Designing a minibinder against a bacterial pyridoxamine 5'-phosphate oxidase N-terminal domain-containing protein

Target sequence: MFSDEVKSYVERSVLCWLATVDAEGWPNVSPKEIFTAYDDERLIIANVASPGSVRNLLRVERACVSFIDVFVQKGFKVRGRAQLVWASDPRYRELLTPLEDMAGGKFSINGIIEVWADEVEAILAPSYRFYPETTEGEQVEGAMVAYGVRPAQR

Starting binder, 83 residues: GLEDFSDANLKSLVALGWDKYKENGRARREKLAKLASFLGVEAKDLEDVFKAQGVDEDLLDEDEFKSVMLAVLRKAAAKARAQ

Structure prediction before any mutation:
Amino acid sequence: MFSDEVKSYVERSVLCWLATVDAEGWPNVSPKEIFTAYDDERLIIANVASPGSVRNLLRVERACVSFIDVFVQKGFKVRGRAQLVWASDPRYRELLTPLEDMAGGKFSINGIIEVWADEVEAILAPSYRFYPETTEGEQVEGAMVAYGVRPAQR
Amino acid sequence: GLEDFSDANLKSLVALGWDKYKENGRARREKLAKLASFLGVEAKDLEDVFKAQGVDEDLLDEDEFKSVMLAVLRKAAAKARAQ
């Protein structure tokens, strides 16, 4: 399900955005800082405090997770089924380990949102589609200007 | 956060939790506690509500589950608003 490219963008993205749906059909989108691909089929997300997402997932397990490299302006959307996993679950420790490594002890993880992927779709800035010669370097340069930043020294 | 939930939304959340974890008309106390923890409820606040309602069983009926869960979510929401 996840190519090496998809996994690369998971690692490159500072945030993912977890989309869930309430009983009235309204979307909820919550940013998440600590997430990774557990394997080729699963994303795992540390839950720190997100009662709206939990409420929605209790009713309907459907979720969409998006993540993007904002400089390259490419990324992916993962649509799938999300499960709430907490400390009593036999799988919890094995899922928790990579998330704790990423957190470095900075956050108390209250549980894990495990997303089983059904579909993966690319996110591309329109310039890649309209102008096939567009390079990632060009997009990075433009994004750095837009954000007022430059590469870190060294 | 829970402070942004209306009382009707808290009741809906409680009902969803019951439907998710009930088995043969009962839900385990530990499932209530874990859901509360997942929602950011402090363990002490949950224990205080259990004591206040006189609920010390490991298996809760629907009324016990919903009453305890709603009370502790209301408490947590009120604490968040006060900050």

The site combines a target helix bearing P51, V54, R55, L58 and R59 with a neighboring patch around N47, L84, W86 and I112. The binder meets it with its N-terminal loop and first two helices. All structures and outcomes here are computed, not measured. Each mutant carries replacements in the binder and is compared with the template, the best design so far.

Is G1L/L16I/K34R/L39A predicted to bind at least as well as the template?

Result: No, it falls short, with no reliable docked structure. In the template, L16 rests on target L58 and R59, K34 on W86 and S88, and L39 on P51 and V54, while G1 grazes P51. Alanine may leave a gap at 39, but no replacement is tested alone.

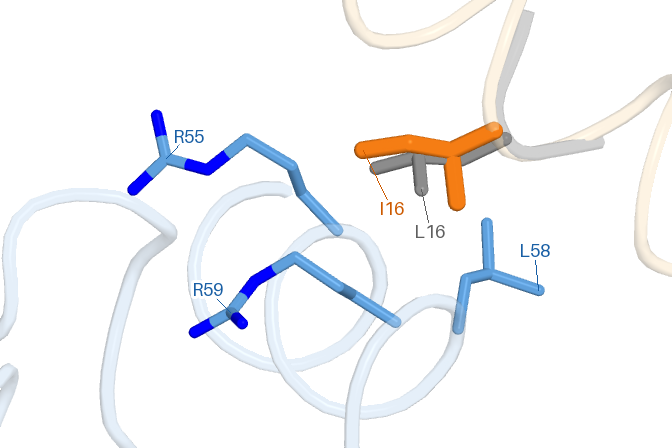
L16I overlaid on the template's pose near target R55, L58 and R59, with the old side chain gray, the new orange and the target blue. Dashes in these pictures mark polar contacts in a single prediction; the text counts only contacts that most of the models share.

Does L2W/L13Q/K20W/S37N weaken the predicted interaction?

Result: Yes, it weakens it, and the binding mode becomes uncertain. Tryptophan cannot keep K20's salt bridge to target E61. The leucines lying against target P51 and R55 change too, as does S37 near N110, so the cause is unresolved.

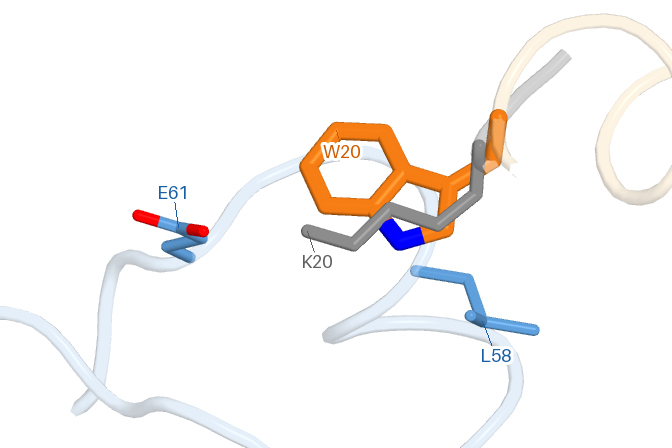
K20W overlaid on the template's pose beside target L58 and E61.

Consider L13Q alone. Does it raise, lower or preserve predicted binding?

Result: It lowers it, leaving no dependable pose. L13 lies against target R55, whose side chain has a hydrocarbon stem below its charged tip. Polar glutamine probably covers that stem less well.

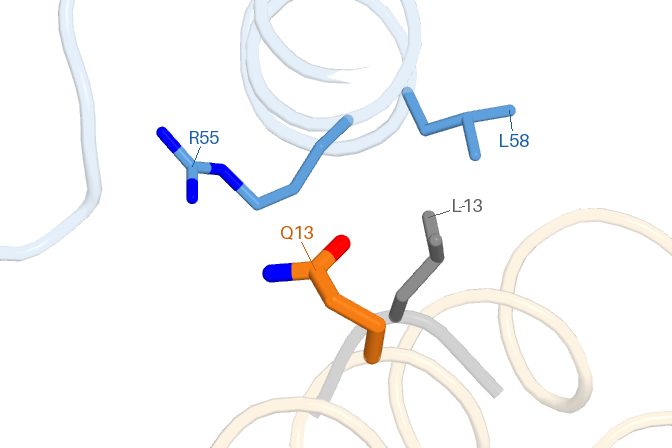
L13Q overlaid on the template's pose near target R55 and L58.

If F5I were made, would predicted binding suffer?

Result: Yes, it would, and the binder's placement is unclear. F5 contacts target P51 and R55. Aromatic rings stack well against proline, which branched isoleucine may be unable to imitate.

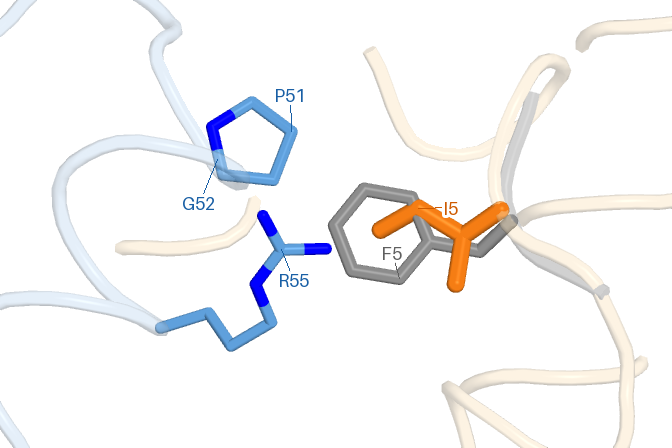
F5I overlaid on the template's pose near target P51, G52 and R55.

Does L16M/L39R show enhanced predicted affinity?

Result: No, diminished, with no convincing complex. Methionine keeps a bulky group facing target L58 and R59, while arginine brings charge to the nonpolar P51 and V54. The charge is a plausible culprit, though either could be responsible.

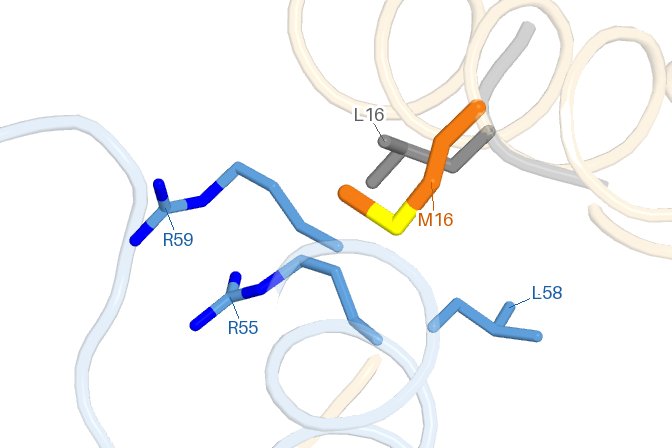
L16M overlaid on the template's pose near target R55, L58 and R59.

Is L16I/L39Q expected to match or beat the template?

Result: No, it falls short and docks ambiguously. Glutamine is uncharged but still polar for target P51 and V54, and isoleucine alters the shape facing L58 and R59. Their effects cannot be separated.

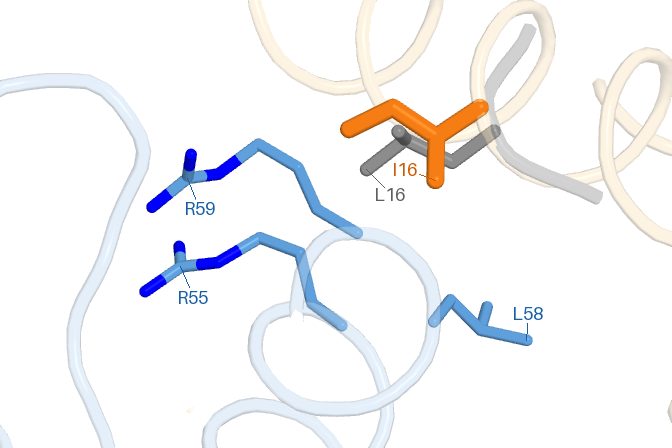
L16I overlaid on the template's pose beside target R55, L58 and R59.

Does F5L weaken the modelled interaction?

Result: Yes, it weakens it, again without a trustworthy pose. Leucine fares poorly, as isoleucine does, suggesting that target P51 and R55 need the ring's size or flatness as well as its hydrophobicity.

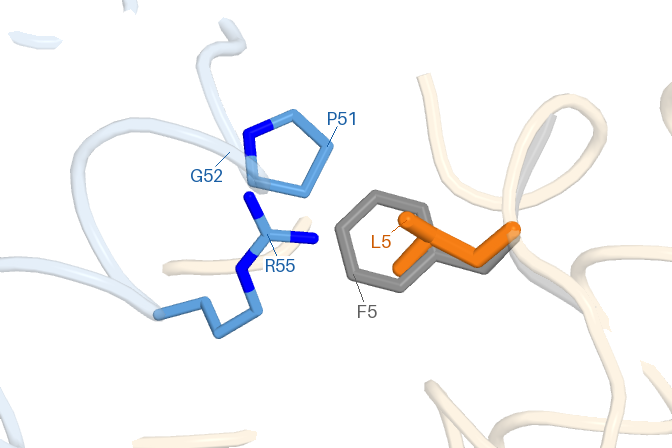
F5L overlaid on the template's pose near target P51, G52 and R55.

Consider F38M. Does predicted binding rise, fall or hold?

Result: It falls, and no clear binding mode emerges. F38 nestles among target N47, V54, L84, W86, G111 and I112, with a backbone hydrogen bond to N47. Flexible methionine probably fills this pocket less well than a rigid ring.

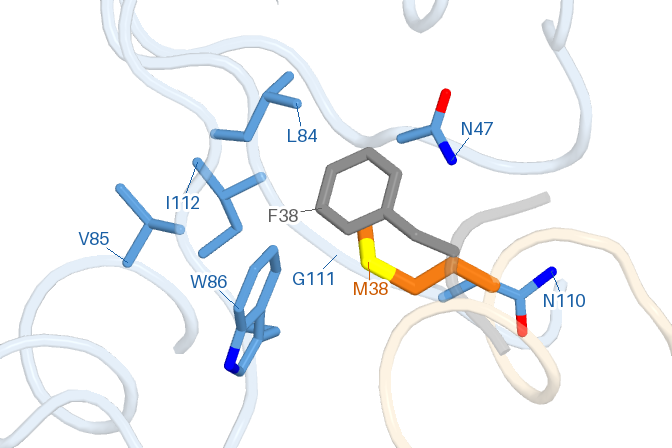
F38M overlaid on the template's pose among target N47, L84, W86, G111 and I112.

If L16A were made, would predicted binding suffer?

Result: No, it would improve greatly, and this mutant becomes the template. Alanine still touches target L58 and R59, and binder D19 now lies against R59 and forms a salt bridge with it. The smaller side chain apparently makes room for that pairing.

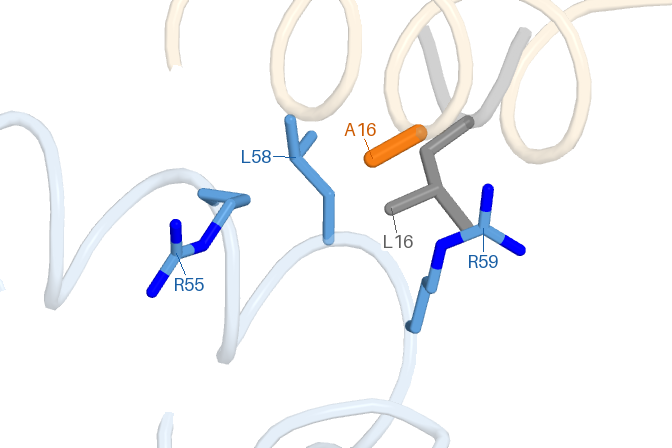
L16A beside target R55, L58 and R59.

Does F5M/L13V/A15Q/G40Y have higher predicted affinity than the template?

Result: No, much lower. Where glycine only brushed target N110, Y40 hydrogen-bonds to the backbone of N47, S108 and N110, and binder S37 gains a backbone hydrogen bond to N110. V13 keeps target R55, but M5 loses the G52 contact that F5 makes in this template, and Q15 has no lasting contact. Binder D19 and F38 also lose packing against R59 and I112, respectively. The new bonds seemingly cannot offset these changes.

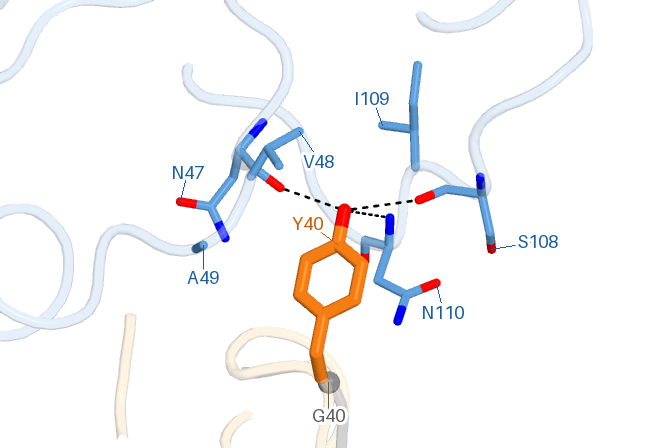
G40Y near target N47, V48, S108 and N110.

Is F5L/S37V/F38R/L39K predicted to be at least as good as the template?

Result: No, it falls far short, with no credible pose. Positive charges replace the hydrophobic groups in the target's W86 pocket and against P51 and V54, where burial would probably be costly. The mutant also includes F5L, unfavorable alone earlier, and a change beside target N110.

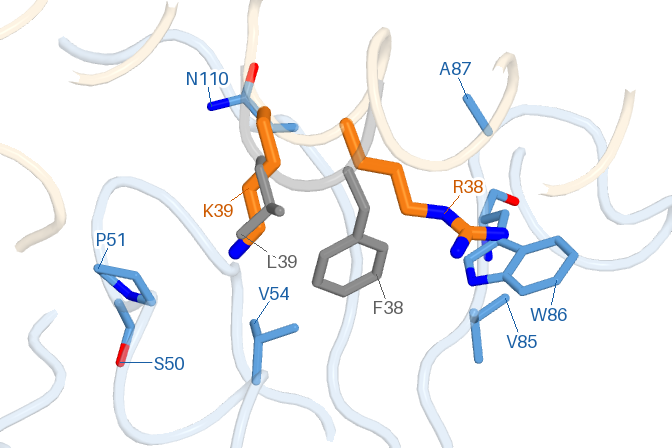
F38R/L39K overlaid on the template's pose near target P51, V54, W86 and N110.

Does G40H weaken the predicted interaction?

Result: Yes, it weakens it. Histidine reaches target V48 and N110, hydrogen-bonding to N110 and the V48 backbone. These added contacts do not explain the decline; losing glycine's flexibility in this loop is one possibility.

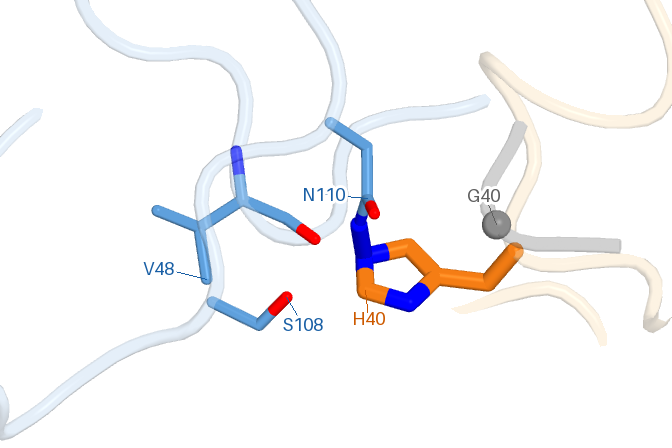
G40H beside target V48, S108 and N110.

Consider G1I. Does it raise, lower or preserve modelled binding?

Result: It lowers it. Both glycine and isoleucine only skim target A49 and P51, so the contacts offer no explanation.

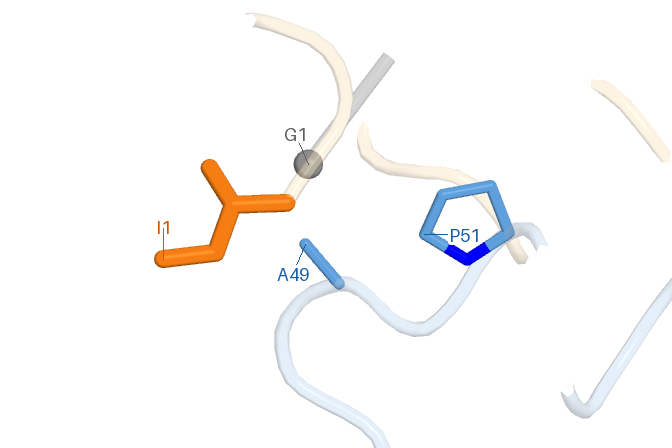
G1I near target A49 and P51.

If A15D/Y21F/G40H/F65Y were made, would predicted binding suffer?

Result: No, it would improve, and all four replacements enter the template. H40 contacts target V48 and N110 as it did alone. F21 keeps W86 but gives up tyrosine's contact with L58, D15 only grazes R59, and Y65 has no stable target contact. Binder K20 regains its salt bridge to E61, and S37 gains a backbone hydrogen bond to N110. Since G40H alone was unfavorable, the gain seems to need one or more of its companions.

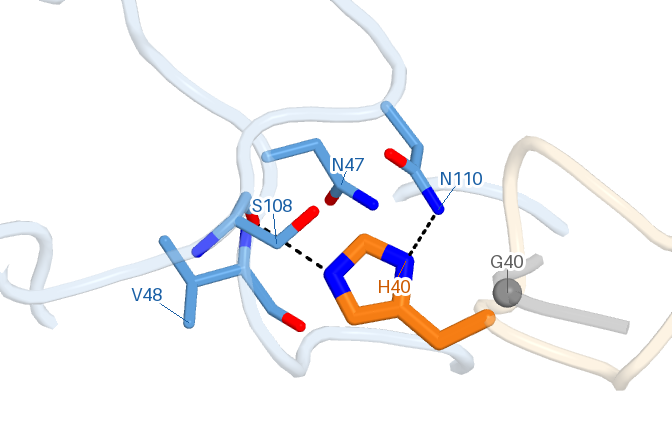
G40H near target N47, V48, S108 and N110.

Does F38L show enhanced predicted affinity?

Result: No, sharply diminished, and the pose is no longer well defined. Like methionine, leucine is hydrophobic but lacks the broad aromatic face that the pocket lined by target V54, L84 and W86 appears to need.

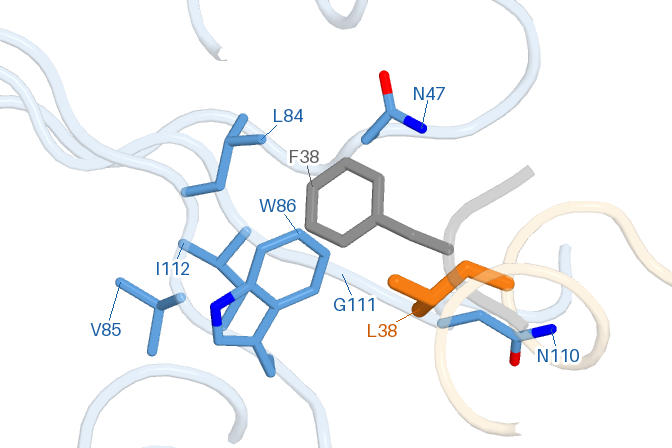
F38L overlaid on the template's pose among target N47, L84, W86 and G111.

Is F38L/L39V expected to equal or surpass the template?

Result: No, it falls far short and finds no settled placement. Shortening the side chain facing target P51 and V54 does not rescue F38L. That replacement is so damaging alone that little can be learned about valine.

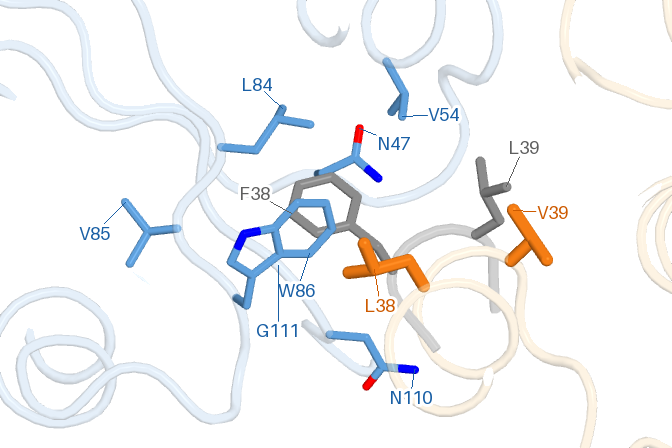
F38L/L39V overlaid on the template's pose near target N47, V54, L84 and W86.

Does K31N/L32M weaken the predicted interaction?

Result: No, the interaction tightens, and this mutant becomes the template. Neither position holds a target contact before or after, but binder A16 now also touches target R55. The effect is presumably indirect, perhaps through the packing of the binder's helices, and cannot be assigned to either replacement.

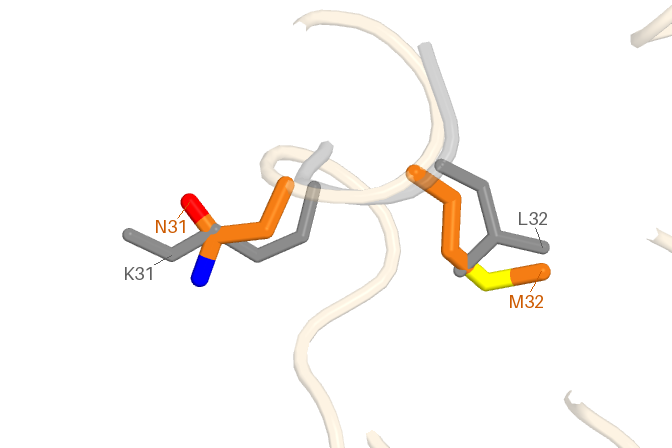
K31N/L32M, with no target residue close enough to be drawn.

Consider F5E/K20S/L35Q/F38L. Does predicted binding rise, fall or hold?

Result: It falls steeply, with no reliable complex. The rings facing target P51 and the W86 pocket are gone, serine cannot form a salt bridge with E61, and polar glutamine replaces the leucine against L58 and W86. F38L alone could account for a large drop.

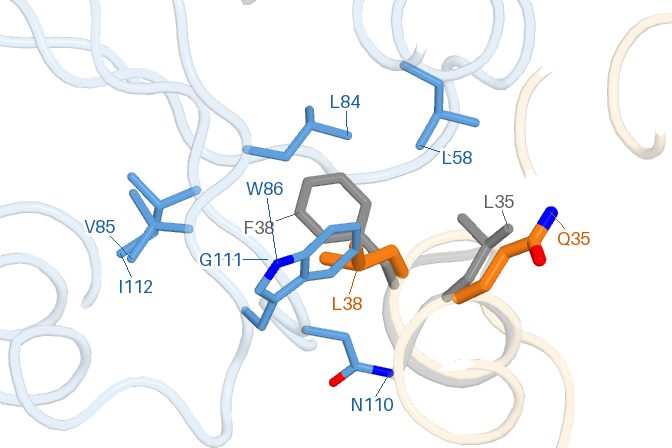
F38L/L35Q overlaid on the template's pose near target L58, L84, W86 and G111.

The best design is the start with A15D/L16A/Y21F/K31N/L32M/G40H/F65Y. It is predicted to bind far better than the starting binder, with a confidently modelled interface.

Final sequence: GLEDFSDANLKSLVDAGWDKFKENGRARRENMAKLASFLHVEAKDLEDVFKAQGVDEDLLDEDEYKSVMLAVLRKAAAKARAQ

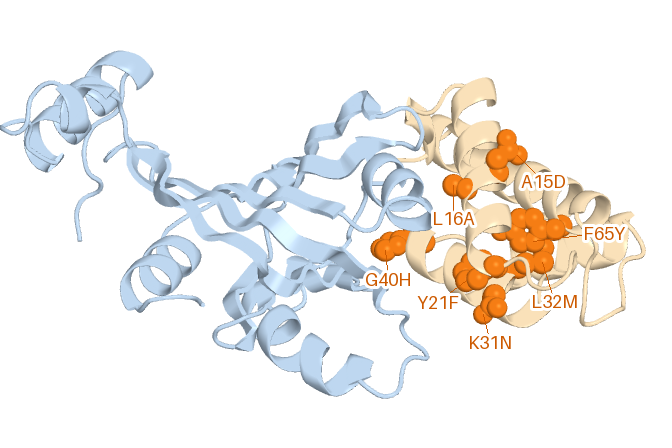
The final complex, with the target pale blue, the binder pale orange and side chains that differ from the start as orange spheres.

For this target, the predictions favor phenylalanine at binder position 38, in the pocket around target V54, L84 and W86, and at position 5, against P51. They favor leucine at 13 against R55 and a small alanine at 16, which appears to let D19 pair with R59. The best design also keeps K20 paired with target E61 and hydrophobic L2, F21, L35 and L39 on the nonpolar surfaces, though these positions are never varied singly. H40 reaches target V48 and N110 but is favored only in combination.

The predictions argue against swapping F5 or F38 for nonaromatic side chains, placing glutamine at 13 or isoleucine at 1 and, less certainly, putting polar or charged groups at 39. Extra contacts from position 40 are not enough in themselves to improve predicted binding.